Interviewer: Which surface does this 63-residue minibinder cover on its target, a class I SAM-dependent methyltransferase?

The target sequence is: MGKRSSFERVERDYYPTPPEAVVPLLPHLAHGTMFAEPCAGDGALVRHLEAAGMSCLWASDIAPQAPDIAARDAYDGLHSAADSADFIITNPPWDRATLHRMIVTFSDERPTWLLFDADWIHTRQAAPYLPRLRKVVSVGRVKWIWGSPFTGKDNCAWHLFDKPDEAAVAVLVGRAA

The starting binder is: EPFKGKKVFILVDPNEERFTLYYYDPDEGLVKVFEGPIIEEGIKKLAEILPDFTVEELKELMK

Structure prediction before any mutation:
């Protein structure tokens, strides 16, 4: 069968993190926060965070889109260059199976900030991962398509995960006006 | 104790400076328990509901 699904088109289209998606995260990071970015793509998120005063210790992707991004499988664990990272901070792949695996894999290594849809926390599929959840910071609708007059329909949020703790309270931060 | 052993969430509204306390129920999702202002009096009432947390711990969480 020669027809290809929209899935293959998405795999070839990289959506660099726009700078407006980073702004709501910044008040939740100390100046000089050290981080690793294992799904860096072309490095857009790294550049935005470094412009805001953070320090990237390691940036990689399974399919890098820029020469300064190392080729590395995220599941091989943190590179030793990132041993001092305070966080993993990344915009991960969209599918639920990959996302859930990365939540576990990354937050077992370091406290981890992930950018993805805000509706996830309300789903039954999220329940096994809620013991890891510490904070959610609303971003709102983000313009993912350069030049488009329309924003995307999906609301996004930054989610902070850590090792499982059933007693931990998660804080949900609404969008500031 | 309808939320004993359940995951607890605190929603912070930075514009109104208010919080809302939820617990997670597998069938109902986030279930509202309590709400109040993010001031000393409101946080003290929250600490009465969440006795494992001090007022100072709750202030820090909501910053």
């Amino acid at each position: 069968m020669g027809k290809r699904s929209s899935f293959e088109r998405v795999e070839r289209d990289y959506y660099p993190t726009p700078p407006e998606a980073v702004v709501p995260l910044l008040p939740h990071l100390a100046h000089g926060t050290m981080f690793a970015e294992p799904c860096a793509g072309d490095g857009a998120l790294v550049r935005h965070l470094e412009a805001a005063g953070m320090s990237c210790l390691w940036a990689s992707d399974i399919a890098p889109q820029a020469p300064d991004i190392a080729a590395r499988d995220a599941y091989d664990g943190l590179h030793s260059a990132a041993d001092s990272a305070d966080f993993i901070i990344t915009n991960p792949p969209w599918d639920r199976a990959t996302l859930h695996r990365m939540i576990v894999t990354f937050s077992d290594e370091r406290p981890t900030w992930l950018l993805f849809d805000a509706d996830w926390i309300h789903t039954r599929q999220a329940a096994p991962y809620l013991p890891r959840l510490r904070k959610v910071v609303s971003v709102g609708r983000v313009k993912w398509i350069w030049g488009s007059p329309f924003t995307g329909k999906d609301n996004c949020a930054w989610h902070l995960f850590d090792k499982p703790d059933e007693a931990a309270v998660a804080v949900l931060v609404g969008r500031a006006a | 104790e309808p939320f004993k052993g359940k995951k607890v969430f605190i929603l912070v509204d930075p514009n109104e400076e208010r919080f809302t306390l939820y617990y997670y129920d597998p069938d109902e999702g986030l279930v509202k328990v309590f709400e109040g202002p993010i001031i000393e009096e409101g946080i003290k009432k929250l600490a009465e509901i969440l006795p494992d947390f001090t007022v100072e711990e709750l202030k820090e969480l909501m910053k």

Designer: It covers the target's C-terminal strand and tail, roughly Ala168 to Ala177, and a neighbouring helical patch that includes Ile121, Ala127 and Leu130. The binder's first strand pairs with that target strand through backbone hydrogen bonds. All the structures and effects described here are computed predictions and may not reflect real binding.

Interviewer: Might the first trial, P2E/K45R, be expected to bind the target more poorly?

Designer: No; binding should be similar. Binder position 2 lies in a loop and position 45 in the first helix, and neither keeps in contact with the target before or after mutation. The starting sequence remains the working design.

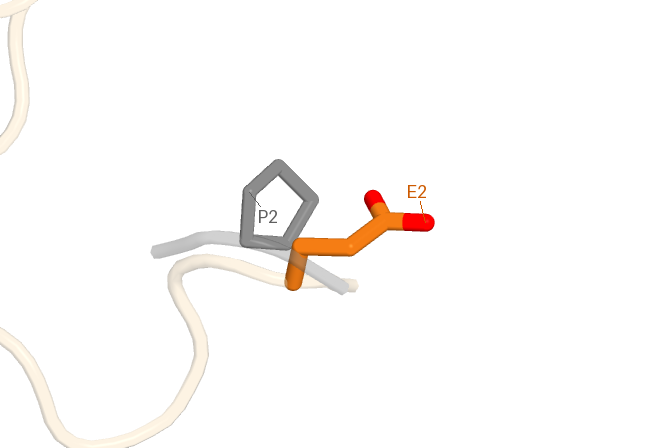
P2E, with the old side chain in gray and the new one in orange; target residues, blue in close-ups, are too distant to appear here. Dashes in these pictures mark polar contacts in a single prediction; the discussion ignores those that don't recur across predictions.

Interviewer: Could I10P boost the binder's predicted affinity?

Designer: No, it likely reduces binding greatly. In the binder's first strand, Ile10 rests against target Val169 and forms backbone hydrogen bonds with target Ala170 and Leu172. With proline, the binder cannot be placed reliably. Proline lacks a backbone NH and restricts the chain's shape, so it probably disrupts the strand pairing. Ile10 stays.

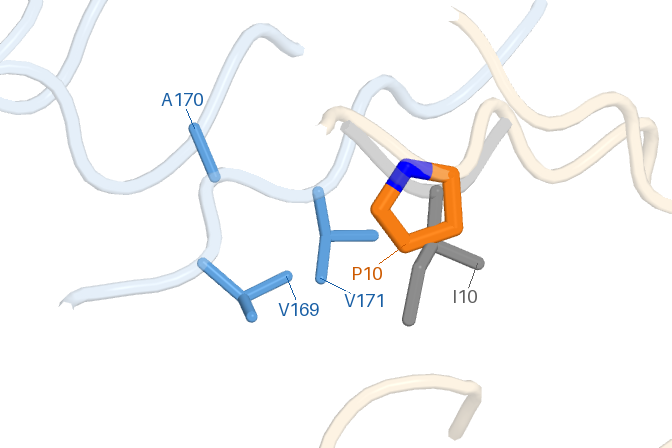
I10P, shown with target Val169, Ala170 and Val171.

Interviewer: Will the target be bound less tightly after K7W/Y24E, as modelled?

Designer: Yes, a looser hold is predicted, so neither mutation is kept. The binder's loop residue Lys7 hydrogen-bonds to the backbone of target Leu130, Leu133 and Ala168. Tryptophan gives up those bonds and lies against target Leu130, Pro131 and Glu166. On the binder's second strand, Tyr24 covers target Ala127 and Leu130, whereas glutamate makes no lasting contact. Binder Val12 gains a contact with target Val173, but the losses at either mutated site could outweigh it.

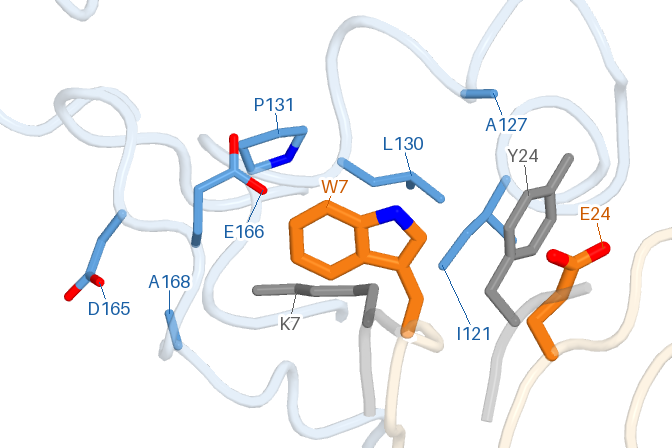
K7W/Y24E, with target residues including Ala127, Leu130, Pro131 and Glu166.

Interviewer: Might Y24V on its own be expected to bind more poorly?

Designer: Yes, poorer binding is expected. Valine still touches target Leu130 but loses target Ala127. It is hydrophobic, yet probably too short to span the helical patch as a ring does. The working design keeps Tyr24.

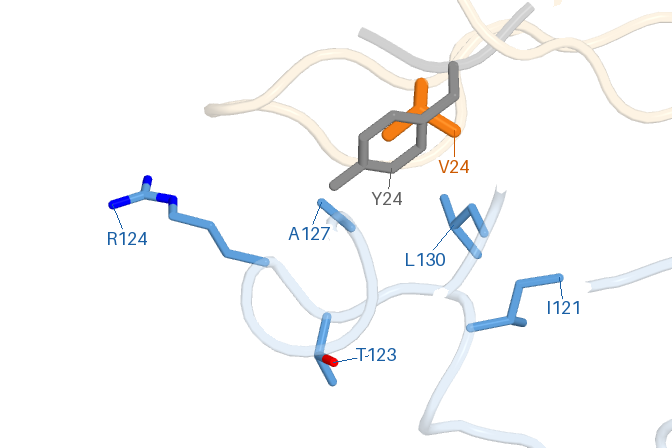
Y24V, with target residues including Ile121, Ala127 and Leu130.

Interviewer: Could I10Y/F53M raise the computed affinity?

Designer: No, it likely lowers it sharply, and the pair is dropped. Binder Ile10 and Phe53, a loop residue, both lean on target Val169. With both replaced, no dependable bound arrangement emerges, so there are no new contacts to interpret. This trial alone cannot say which mutation is responsible.

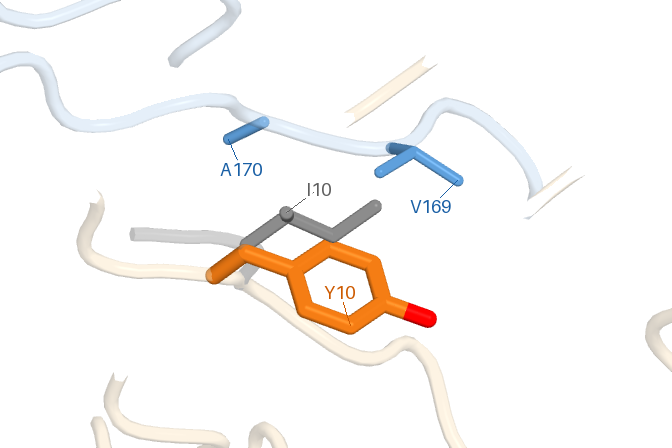
The I10Y mutation, shown with target Val169 and Ala170.

Interviewer: Is the target predicted to be held less tightly after F3Y/V8M?

Designer: No, it should be held more tightly, and this becomes the working design. Binder position 3, in a loop, has no persistent target contact with either ring. In the first strand, Met8 does what Val8 does, touching target Val169 and pairing with the backbone of target Ala170. Binder Leu61, in the second helix, now also reaches target Val169. Snugger packing there may explain the gain, though neither mutation can be credited separately.

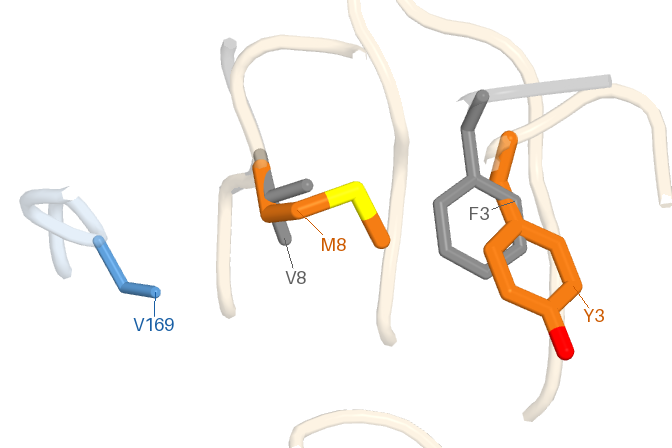
F3Y/V8M, shown with target Val169.

Interviewer: Might adding L30F be expected to weaken binding?

Designer: No; it should bind better. Leu30, on the binder's third strand, only grazes target His122 and Leu172, while phenylalanine settles against target Ile121. The larger ring plausibly reaches hydrophobic surface that leucine leaves uncovered. Binder Lys7 also gains a hydrogen bond to the backbone of target Asp165. L30F is carried forward.

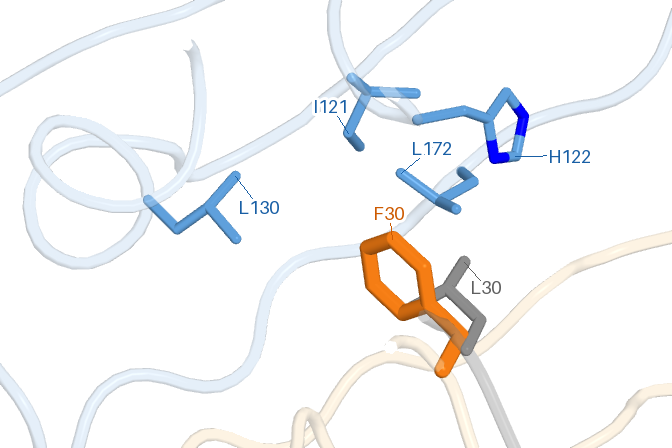
L30F, shown with target Ile121, His122, Leu130 and Leu172.

Interviewer: Could M8E strengthen the modelled binding?

Designer: No, it likely weakens it severely, so the binder keeps Met8. Glutamate retains both the contact with target Val169 and the backbone pairing with target Ala170, so the contacts do not explain the drop. One possibility is the cost of drawing a charged group out of water into nonpolar surroundings.

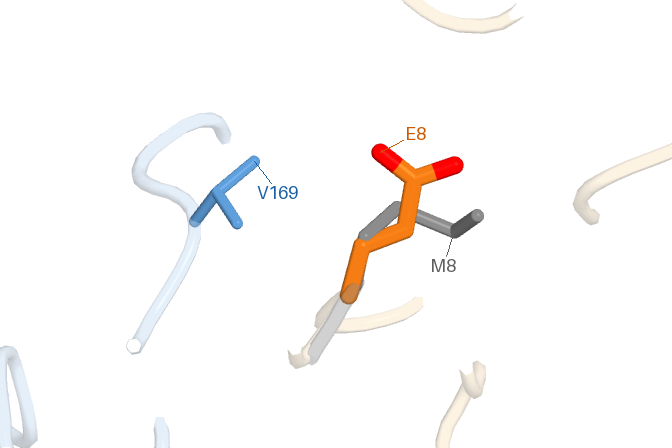
M8E, shown with target Val169.

Interviewer: Will the predicted grip on the target loosen after Y24F/D27W?

Designer: Yes, it is expected to loosen, and neither mutation is adopted. Binder Phe24 still covers target Ala127 and Leu130, though it lacks tyrosine's hydroxyl. The binder's loop residue Asp27, which forms a salt bridge with target Arg124 in the starting complex, only brushes it in the working design, and tryptophan finds no stable contact. Either change could carry the cost.

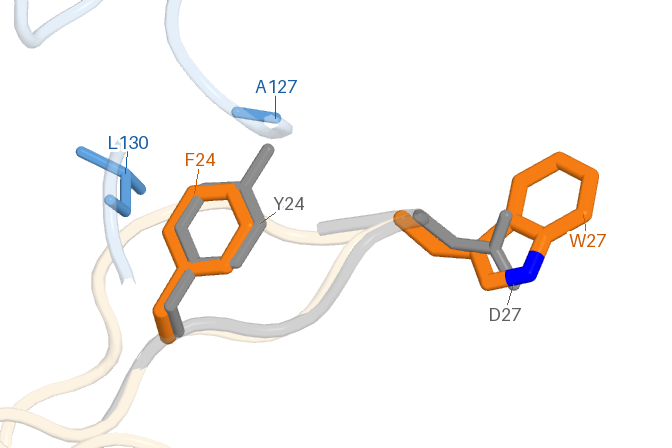
Y24F/D27W, shown with target Ala127 and Leu130.

Interviewer: Might the K7H variant be expected to bind more poorly?

Designer: Yes, weaker binding is expected. In the working design, Lys7 hydrogen-bonds to the backbone of target Asp165 and Ala168, despite sitting near the like charge of target Arg134. Histidine instead rests on target Leu130 and Pro131. That packing seems a poor exchange for the bonds that lysine's long, amine-tipped side chain can make. Lys7 stays.

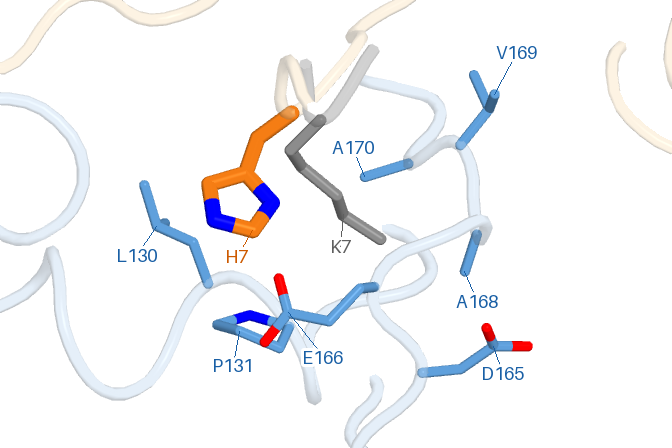
K7H, with target residues including Leu130, Pro131, Asp165 and Ala168.

Interviewer: Could I10Y by itself boost the predicted affinity?

Designer: No, it likely causes a large loss, and the binder retains Ile10. Tyrosine keeps the backbone pairing and the contact with target Val169, and adds target Val171. Binder Lys7 even gains a hydrogen bond to the backbone of target Leu133. None of that accounts for the loss, although the bulky ring may fit awkwardly. It does suggest that I10Y could be enough to explain the I10Y/F53M result.

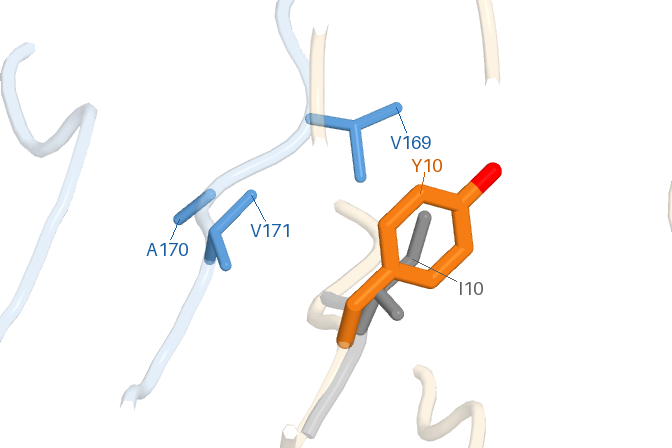
I10Y, shown with target Val169, Ala170 and Val171.

Interviewer: Should we expect the target to be bound less tightly after M8L?

Designer: No, about equally tightly in the prediction. Leucine preserves methionine's contact with target Val169 and its backbone pairing with target Ala170. Set beside M8E, this suggests that nonpolar character matters more here than methionine's exact shape. With no clear gain, the working design keeps Met8.

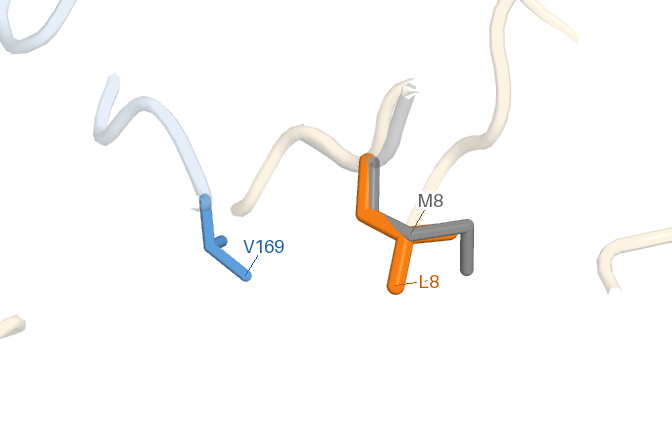
M8L, shown with target Val169.

Interviewer: Might D27F be expected to impair binding?

Designer: No; binding should be similar, and the working design is unchanged. Binder Asp27 has only a glancing contact with target Arg124, and phenylalanine has no consistent partner. Losing the aspartate apparently costs little. That casts suspicion on Y24F in the earlier Y24F/D27W trial, though tryptophan need not behave like phenylalanine.

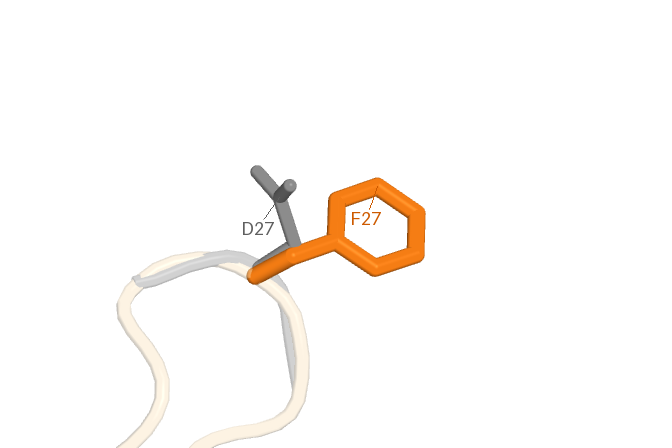
D27F, with no target residue near enough to be drawn.

Interviewer: Could K7D improve the computed binding?

Designer: No, it likely makes it much weaker, so the binder keeps Lys7. Aspartate loses the hydrogen bonds to the backbone of target Asp165 and Ala168. It removes the like-charge pairing with target Arg134, but creates another with target Glu166. The lost bonds and new repulsion together may explain why it fares worse than histidine.

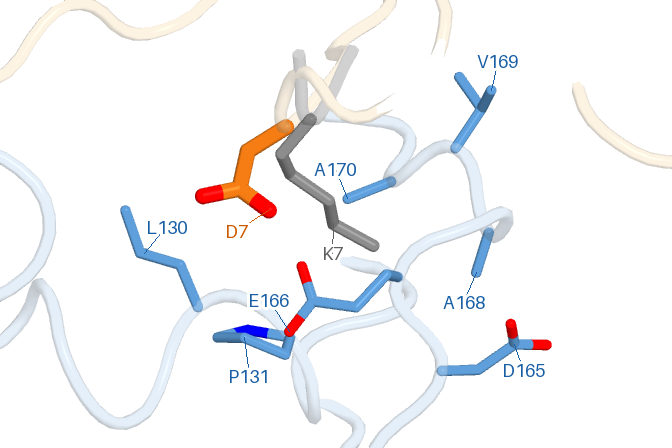
K7D, with target residues including Asp165, Glu166 and Ala168.

Interviewer: Will the modelled complex be less tight after F9W?

Designer: Yes, far less tight by prediction. Phe9, in the binder's first strand, sits against target Leu130 and Ala170. Tryptophan touches these as well as target Ile121, Leu133 and Leu172, but other contacts vanish: binder Lys7 with target Asp165, binder Tyr24 with target Ala127, and binder Phe30 with target Ile121. The bigger ring probably crowds the interface. Phe9 is retained.

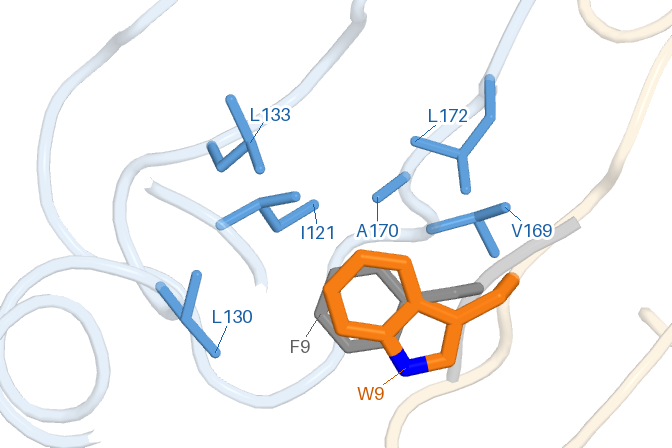
F9W, with target residues including Ile121, Leu130, Leu133 and Leu172.

Interviewer: Might the F53Y variant be expected to bind more poorly?

Designer: No; it should bind better, and it joins the working design. Tyrosine keeps the ring against target Val169 and adds a hydrogen bond to that residue's backbone. Meanwhile, binder Lys7 swaps its bond to target Asp165 for one to target Leu133, and binder Met8 loses its packing against target Val169. The likely benefit is the new hydroxyl, which finds a polar partner while the ring stays engaged.

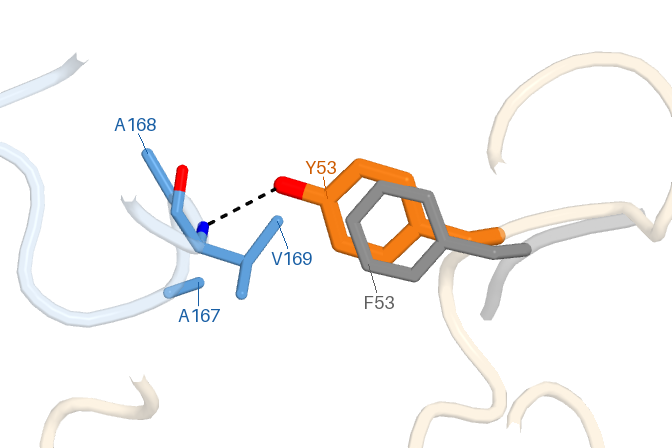
F53Y, shown with target Ala167, Ala168 and Val169.

Interviewer: Could L11A/F34Y lift the predicted affinity?

Designer: No, binding likely stays level, so the pair is not kept. In the binder's first strand, Leu11 lies against target Leu172, which alanine scarcely reaches. Position 34, on the binder's third strand, has no sustained target contact either way. Binder Leu50 and Leu61 gain contacts with target Val169 and Val171 respectively, which may offset the smaller side chain.

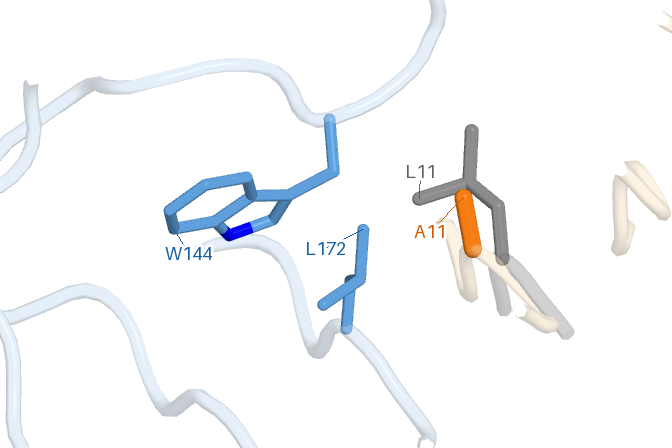
The L11A mutation, shown with target Trp144 and Leu172.

Interviewer: Which design comes out best overall?

Designer: The one carrying F3Y/V8M/L30F/F53Y. It is predicted to bind far better than the starting binder, and its interface is modelled with confidence.

Its sequence is: EPYKGKKMFILVDPNEERFTLYYYDPDEGFVKVFEGPIIEEGIKKLAEILPDYTVEELKELMK

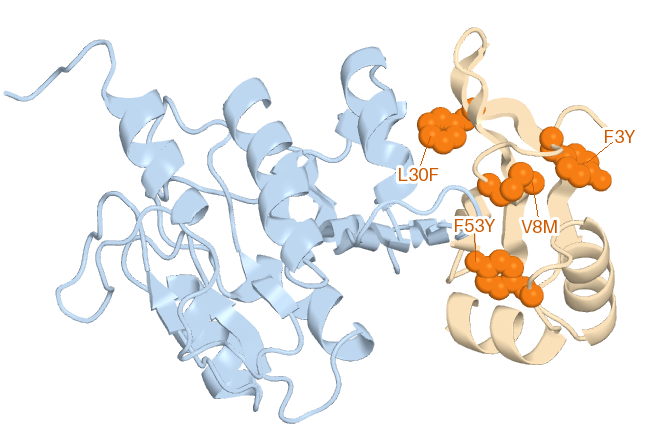
The whole final complex, with the target in pale blue, the binder in pale orange and the side chains that differ from the start as orange spheres.

Interviewer: What does this target want from a binder?

Designer: The predictions favor a strand that pairs with the target's own, with binder positions 8, 10 and 12 bonding to the backbone of target Ala170, Leu172 and Gly174. Binder Pro14 and Asn15 extend the contact along the tail, though no trial tests them. Within the binder's strand, the preference is for methionine or leucine at 8, phenylalanine at 9 and isoleucine at 10.

Around that strand, the predictions favor lysine at binder position 7 and tyrosine at 53, both hydrogen-bonding to the target's backbone, with tyrosine at 24 and phenylalanine at 30 covering the helical patch. Binder positions 2, 11, 27, 34 and 45 appear more tolerant.

They argue against proline or tyrosine at binder position 10, tryptophan at 9, a negative charge at 7 or 8, histidine at 7 and a short side chain at 24. A bigger residue that touches more of this target can still be predicted to bind far worse, so each side chain apparently has to suit the room available.